The site on this bacterial DUF86 domain-containing protein posed a problem of charge and shape. Its largely helical surface mixed arginines and a lysine with acidic side chains and exposed aromatic rings. A binder covering such a surface has to make up for the water it strips from charged groups while also fitting around the rings.

Target sequence: MIDRELVTRKMVLIAADLSTLEAVARKDRASYLASPTDELVAERLLERMIGRMIDINFHVITEAGQPPPADYYESFIRLSRLGALDHEFATRIAGCAGLRNRIVHEYDEIDPARVHEALQSAVEDIPAYLRRINEYLGQAPG

Starting binder, a nanobody (VHH): QVQLVESGGGLVQVGGSLRLSCVVSGSIFDLYIMGWYRQAPGKRREMVADIFSGGGTNYAGSVKGRFTISRDNAKKTSYLQMNNVKPEDTGVYYCRLDSEGDYWGQGTQVTVSS

Computed backbone of the complex, before any changes:
Amino acid sequence: MIDRELVTRKMVLIAADLSTLEAVARKDRASYLASPTDELVAERLLERMIGRMIDINFHVITEAGQPPPADYYESFIRLSRLGALDHEFATRIAGCAGLRNRIVHEYDEIDPARVHEALQSAVEDIPAYLRRINEYLGQAPG
Amino acid sequence: QVQLVESGGGLVQVGGSLRLSCVVSGSIFDLYIMGWYRQAPGKRREMVADIFSGGGTNYAGSVKGRFTISRDNAKKTSYLQMNNVKPEDTGVYYCRLDSEGDYWGQGTQVTVSS
């Protein structure tokens, strides 16, 4: 059984970071690359927000009686099989798992220009993810 | 204040096993990511493993199949079971808690000897 309070708390924490994410994303590429502070903030926000989404994915999949996903990318794809995300959206947002892994594994080698590019997609995809999970929770038996 | 205290480090022979523990004290949500990182002399700190509150795990390729991360949310504790240790596993191991803030322990030394 999905723990709706647990998932809601995780979603609230993701949502709390959205305004800061949007502020950094609004900076043009040149301004962003000139600001080490913005770079650190963006990387930390993406790591934290993506990690929380993956955590929600694993919970939903496990409570549906399925074995854990093989990796973090698959965790998003598995949500489409459960009907929580449509397939096209799941495939698009699943790429964020690779970004999170690069941030935690390749800290000094990550290209800040690519992070700035990812911010442009994240400001739309993360709220869309939250809306879809919220809708799914409203449909699931309590 | 949130504090992380690692324990269980020490000297271990090649091929042996060691279990590290990280106890979190202070205010936390048990919804967050707990992890282990390590730093060998003269090298960058690297991720070893992390575990999400929902049970998802991630491992560095160099430790996959040998190390197992687990957590006990009631005890606010993360564990790293290190099996079949190798000389390249030598280093200082740090516990990390990704919560309302980003918290790190002081580290515990693991030395693998032949």

All structures and binding outcomes here were predictions, with no experiment behind them. Residues are numbered sequentially along each chain, not by an antibody scheme. A script chose the swaps and applied them to the incumbent, the best design at that point.

## Design 1: D98W

Binder D98, in CDR3, formed a salt bridge with target R44 and lay near the like charge of target E47. With D98W in place, predicted binding fell sharply. No reliable pose emerged, so the tryptophan's contacts could not be read. In this background, the bulky ring apparently did not make up for the lost charge pair. The starting nanobody remained the incumbent.

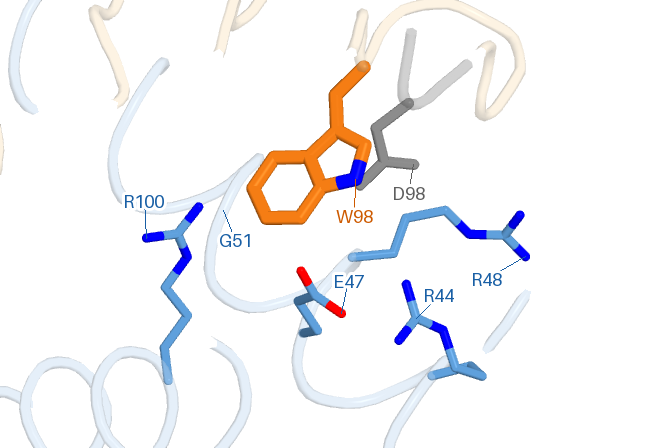
D98W near target R44, E47, R48, G51 and R100, with the old side chain in gray, the new one in orange and target residues in blue. Here and below, any dashes link polar atoms that lie close in one sampled model; some don't hold up in repeat predictions, and the text doesn't count them.

## Design 2: D102E

Binder D102, in CDR3, only grazed target R44. With D102E, the binder was predicted to hold the target about as tightly. The longer acid reached target R44 for a salt bridge. Elsewhere, binder L31 and I33 met target D55, and target R52 traded a backbone hydrogen bond with binder S99 for a salt bridge with binder D98. These shifts may have cancelled out, and the swap was not kept.

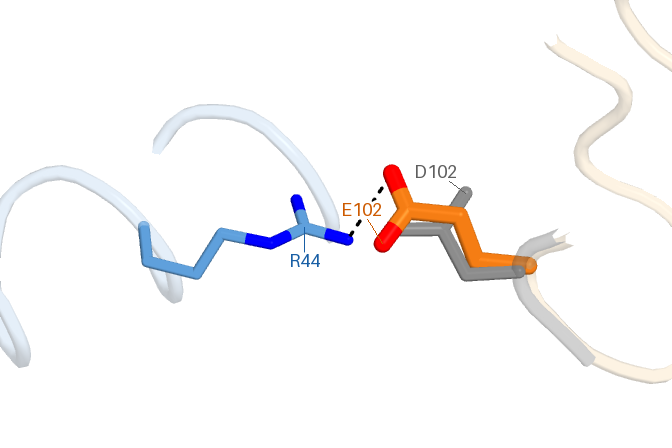
D102E beside target R44, with the old binder laid onto the new pose.

## Design 3: D50F

Binder D50, in CDR2, hydrogen-bonded to target Y72 and formed a salt bridge with target R100. When D50F was applied, modelled binding went down steeply, and the binder could not be placed with confidence. A phenyl ring can supply neither polar interaction, which probably explained the loss. The swap was dropped.

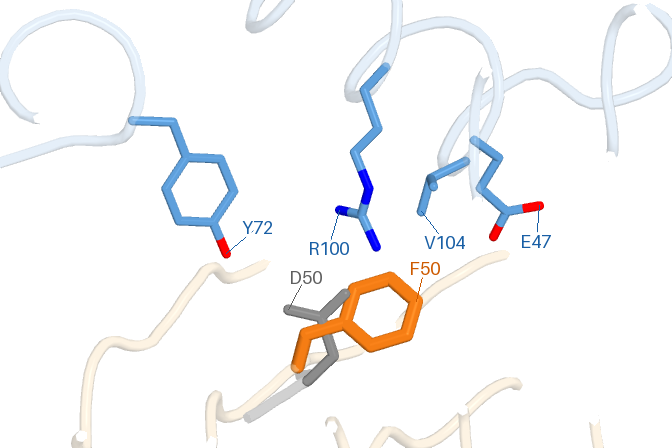
D50F among target E47, Y72, R100 and V104.

## Design 4: Y32E

Next came Y32E, in CDR1, where the binder's tyrosine had made only faint contact with target R52. Binding rose, per the model. The glutamate formed salt bridges with target K10 and R52, suggesting that an acid suited this basic patch better than a loosely engaged ring. This design became the incumbent.

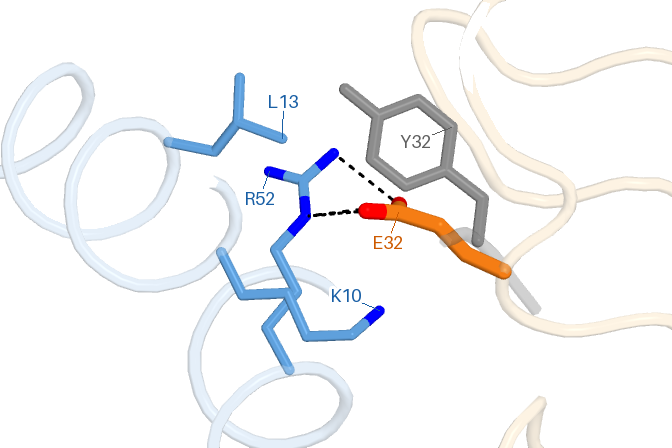
Y32E with target K10, L13 and R52.

## Design 5: F29G

Binder F29, in CDR1, rested against target R9. Under F29G, predicted affinity held roughly steady. Glycine kept no lasting target contact, but salt bridges appeared between binder D30 and target R9, and between the binder's framework R44 and target E109. Either the ring contributed little or these pairs offset its removal. The incumbent kept F29.

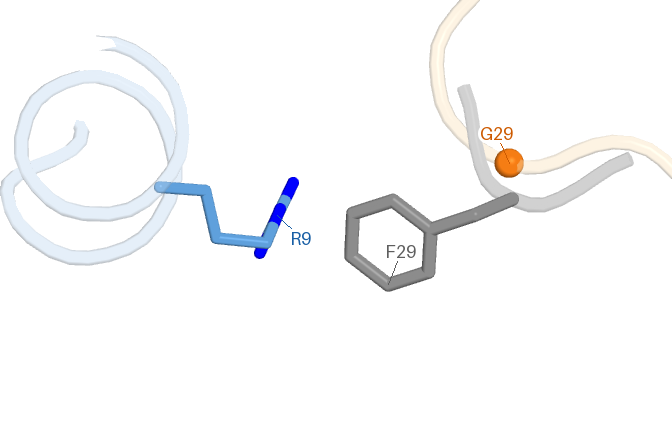
F29G beside target R9.

## Design 6: T57W and R96H

Binder T57, in CDR2, made a backbone hydrogen bond to target Y72. Binder R96, in CDR3, paired with target E47 while sitting near the positive target R44. Introduced into the incumbent, T57W and R96H produced a large loss in computed binding, with no dependable pose. Histidine, shorter and mostly neutral, probably could not sustain the salt bridge, though the added bulk at position 57 may also have mattered. Neither swap was kept.

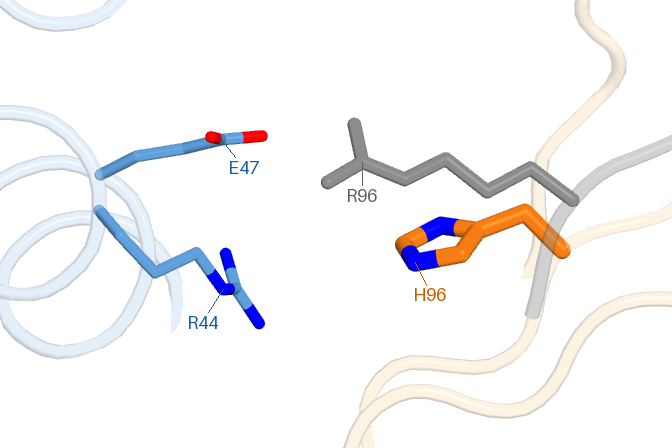
R96H with target R44 and E47.

## Design 7: D50I and G56T

In CDR2, binder D50 engaged target Y72 and R100, while binder G56 brushed target F58 and Y72. With D50I and G56T in place, predicted binding fell far below the incumbent's, and the pose was uncertain. Losing the carboxylate was a plausible cause, as in design 3, but a branched residue in place of glycine could also have strained the loop. Both were discarded.

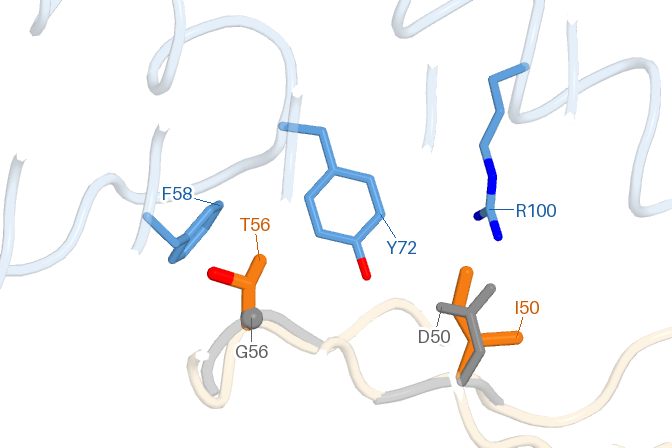
G56T and D50I near target F58, Y72 and R100, with the variant laid onto the earlier design's pose.

## Design 8: R96N

This swap changed only binder R96, the salt-bridge partner of target E47. With R96N, the binder appeared in the model to bind much less tightly, and no trustworthy complex formed. Asparagine lacks both arginine's reach and its charge. The pairing with target E47 therefore seemed to outweigh any repulsion from target R44, and the binder's arginine stayed.

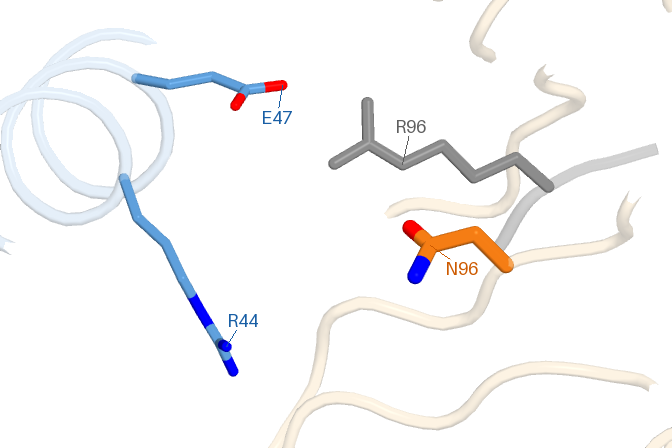
R96N beside target R44 and E47.

## Design 9: F52N

Binder F52, in CDR2, lay against target G51, I54, D55, Y72 and R100. When F52N was applied, predicted binding went up markedly.

The asparagine settled against target F58 and Y72. Binder E32 now leaned on target R52, though near the like charge of target D55, and binder R44 pressed against target E109. Binder S53 lost a hydrogen bond to target D55. A small polar residue may have sat more comfortably among the nearby charges, but the contacts alone did not explain so large a gain. The new incumbent carried Y32E and F52N.

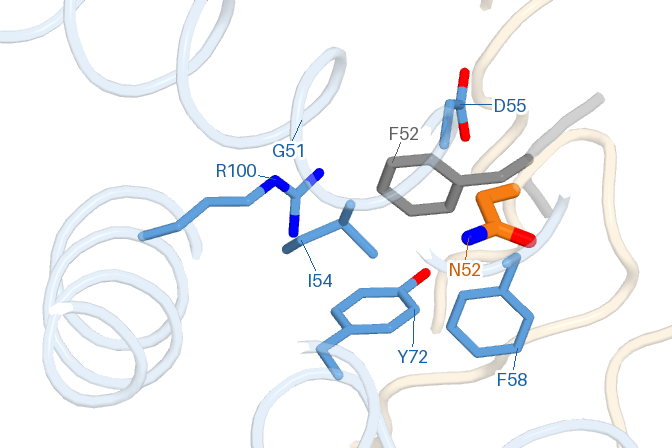
F52N among target G51, I54, D55, F58, Y72 and R100.

## Design 10: D30A

D30A was tried in CDR1, where the binder's aspartate now formed a salt bridge with target K10. Binding dropped, per the model. Alanine found no stable partner, and binder R44 no longer nestled against target E109. The loss was consistent with this basic patch favoring acids in CDR1, and binder D30 was retained.

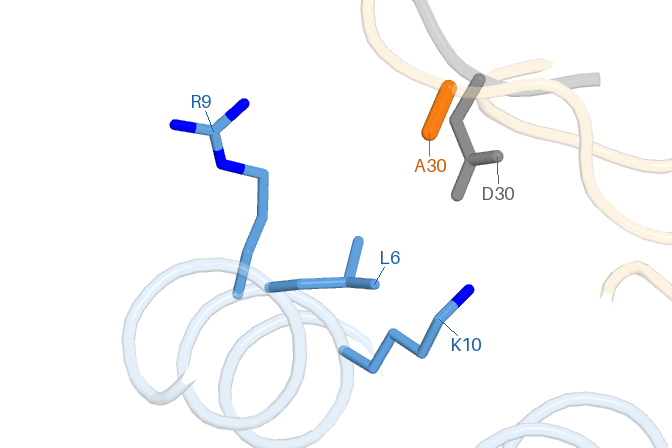
D30A near target L6, R9 and K10.

## Design 11: N58G

Binder N58, in CDR2, sat against target Y72 and hydrogen-bonded to target N101. Under N58G, computed affinity went down heavily. Glycine scarcely reached target Y72, and renewed hydrogen bonding between binder S53 and target D55 did not compensate. The amide side chain probably provided both fit and a polar anchor, and glycine may also have loosened the loop. The incumbent stood.

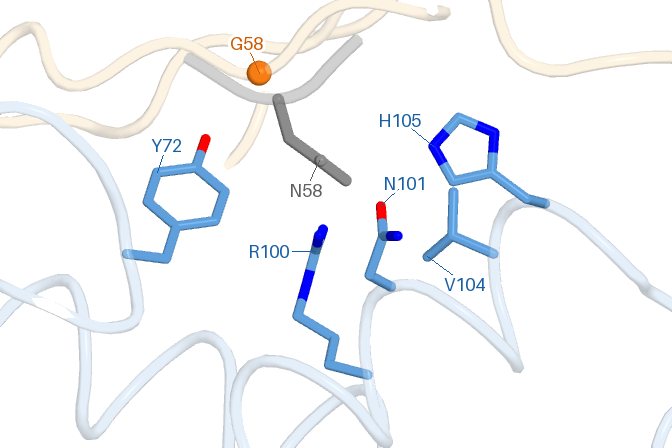
N58G with target Y72, R100, N101, V104 and H105.

## Design 12: D50V and S53A

Binder D50 still bonded to target Y72 and R100, while binder S53, also in CDR2, lightly touched target D55. Introduced together, D50V and S53A produced a large predicted loss and left the pose unresolved. Their effects could not be separated, but the result matched the earlier hydrophobic replacements of binder D50, pointing to the missing acid. Neither was carried forward.

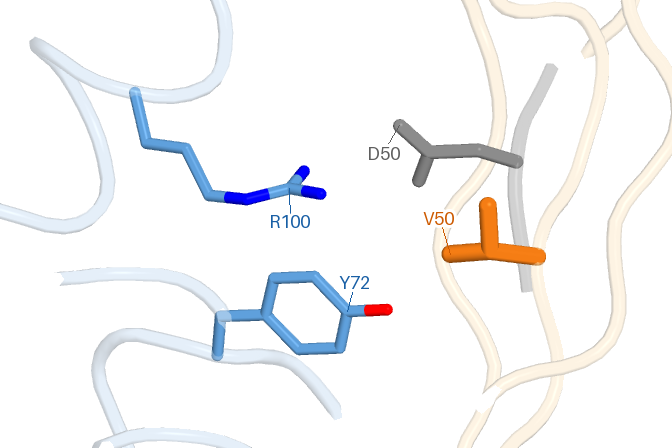
D50V beside target Y72 and R100.

## Design 13: G56A

In the incumbent, binder G56 made a backbone hydrogen bond to target Y72. With G56A in place, modelled binding fell sharply. Alanine contacted target F58 and Y72, but the hydrogen bond was gone. Binder E32 also lost its packing against target R52, and binder R44 its hold on target E109. Even a methyl group may have been enough to reshape the turn or shift the binder, and the glycine was kept.

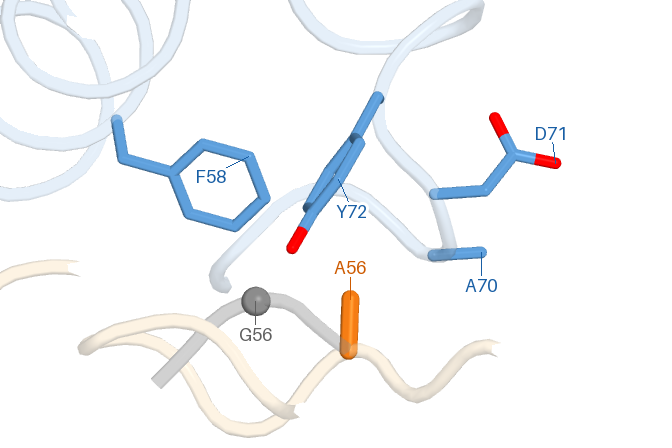
G56A near target F58, A70, D71 and Y72.

## Design 14: N52F and G56A

Binder N52 rested on target F58 and Y72, and the backbone of binder G56 bonded to that same tyrosine. With N52F and G56A, the binder was predicted to bind far less tightly. The restored phenylalanine recovered most of its old contacts, and binder S53 regained a hydrogen bond to target D55. However, alanine again exchanged the backbone bond for packing, and binder E32 lost its close fit against target R52. Designs 9 and 13 suggested that both swaps hurt, and both were set aside.

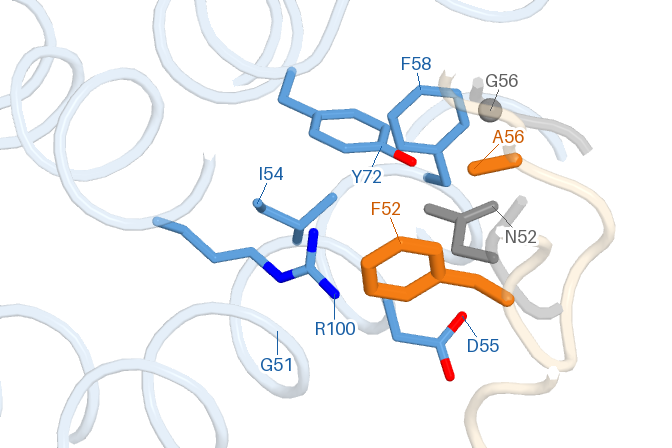
N52F and G56A among target G51, I54, D55, F58, Y72 and R100.

## Design 15: I33E and R96N

Binder I33, in CDR1, made marginal contact with target R100, and binder R96 paired with target E47. When I33E and R96N were applied, expected binding went down greatly, with no credible pose. R96N alone had already caused a large loss, so little could be learned about the glutamate except that it offered no rescue. The incumbent was unchanged.

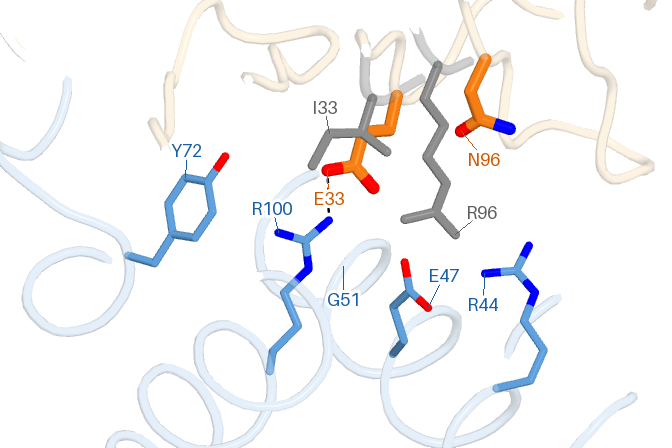
I33E and R96N with target R44, E47, G51, Y72 and R100.

## Design 16: F29Q and D98W

F29Q and D98W were tried together. Binder F29 had leaned on target R9, and binder D98 had formed a salt bridge with target R44 near the negative target E47. Binding rose, per the model, and both swaps were kept.

Glutamine preserved the contact with target R9, while binder D30 switched its salt bridge from target K10 to R9. Tryptophan lay along target R44, E47 and R48 and hydrogen-bonded to the backbone of target R44. Binder S99 gained a backbone hydrogen bond to target R48.

An indole can cover the long stems of charged side chains without repelling a glutamate, which may have helped. Yet D98W alone had fared very badly in design 1. Its effect apparently depended on F29Q, Y32E, F52N or some combination, so neither new swap could take sole credit.

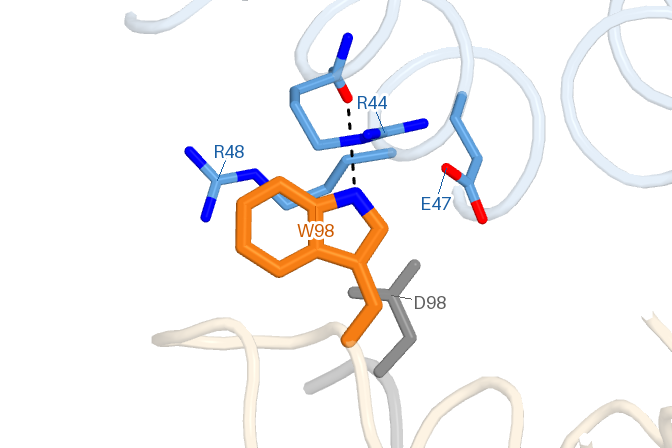
D98W with target R44, E47 and R48.

## The resulting binder

The best design was design 16, which carried F29Q, Y32E, F52N and D98W. Its predicted binding was far better than the start's, and its interface was modelled with confidence.

Final sequence: QVQLVESGGGLVQVGGSLRLSCVVSGSIQDLEIMGWYRQAPGKRREMVADINSGGGTNYAGSVKGRFTISRDNAKKTSYLQMNNVKPEDTGVYYCRLWSEGDYWGQGTQVTVSS

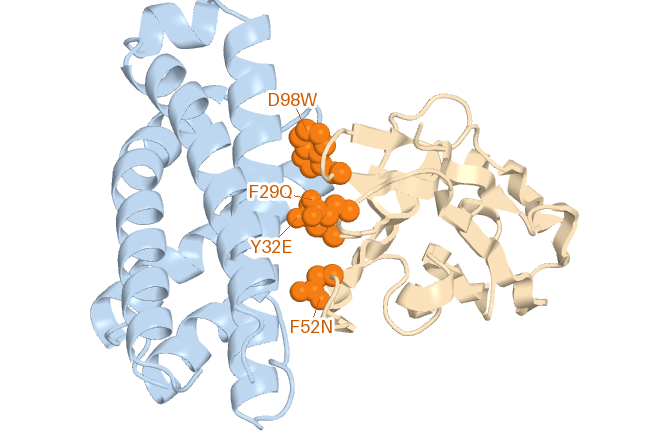
The whole final complex, with the target in pale blue, the binder in pale orange and the side chains that differ from the start as orange spheres.

## What the predictions favor

The predictions favor acids at binder positions 30 and 32, facing target R9, K10 and R52, and an arginine at binder position 96 to pair with target E47. Tryptophan at binder position 98 suited the surface of target R44, E47 and R48, but only alongside the other retained swaps. Binder position 29 tolerated change, and a longer acid at 102 brought no clear benefit.

Around target Y72, they favor a compact, polar CDR2 in the binder: aspartate at 50 to pair with target R100, asparagine at 52 beside target D55 and F58, glycine at 56 for its backbone hydrogen bond, and asparagine at 58 reaching target N101 and H105. Binder I33 and framework M47 supplied nonpolar contact, though neither was tested alone.

The binder changes to avoid, by these predictions, are hydrophobic residues at 50, a return to phenylalanine at 52, added bulk at 56, loss of the side chain at 58, and loss of charge at 30 or 96.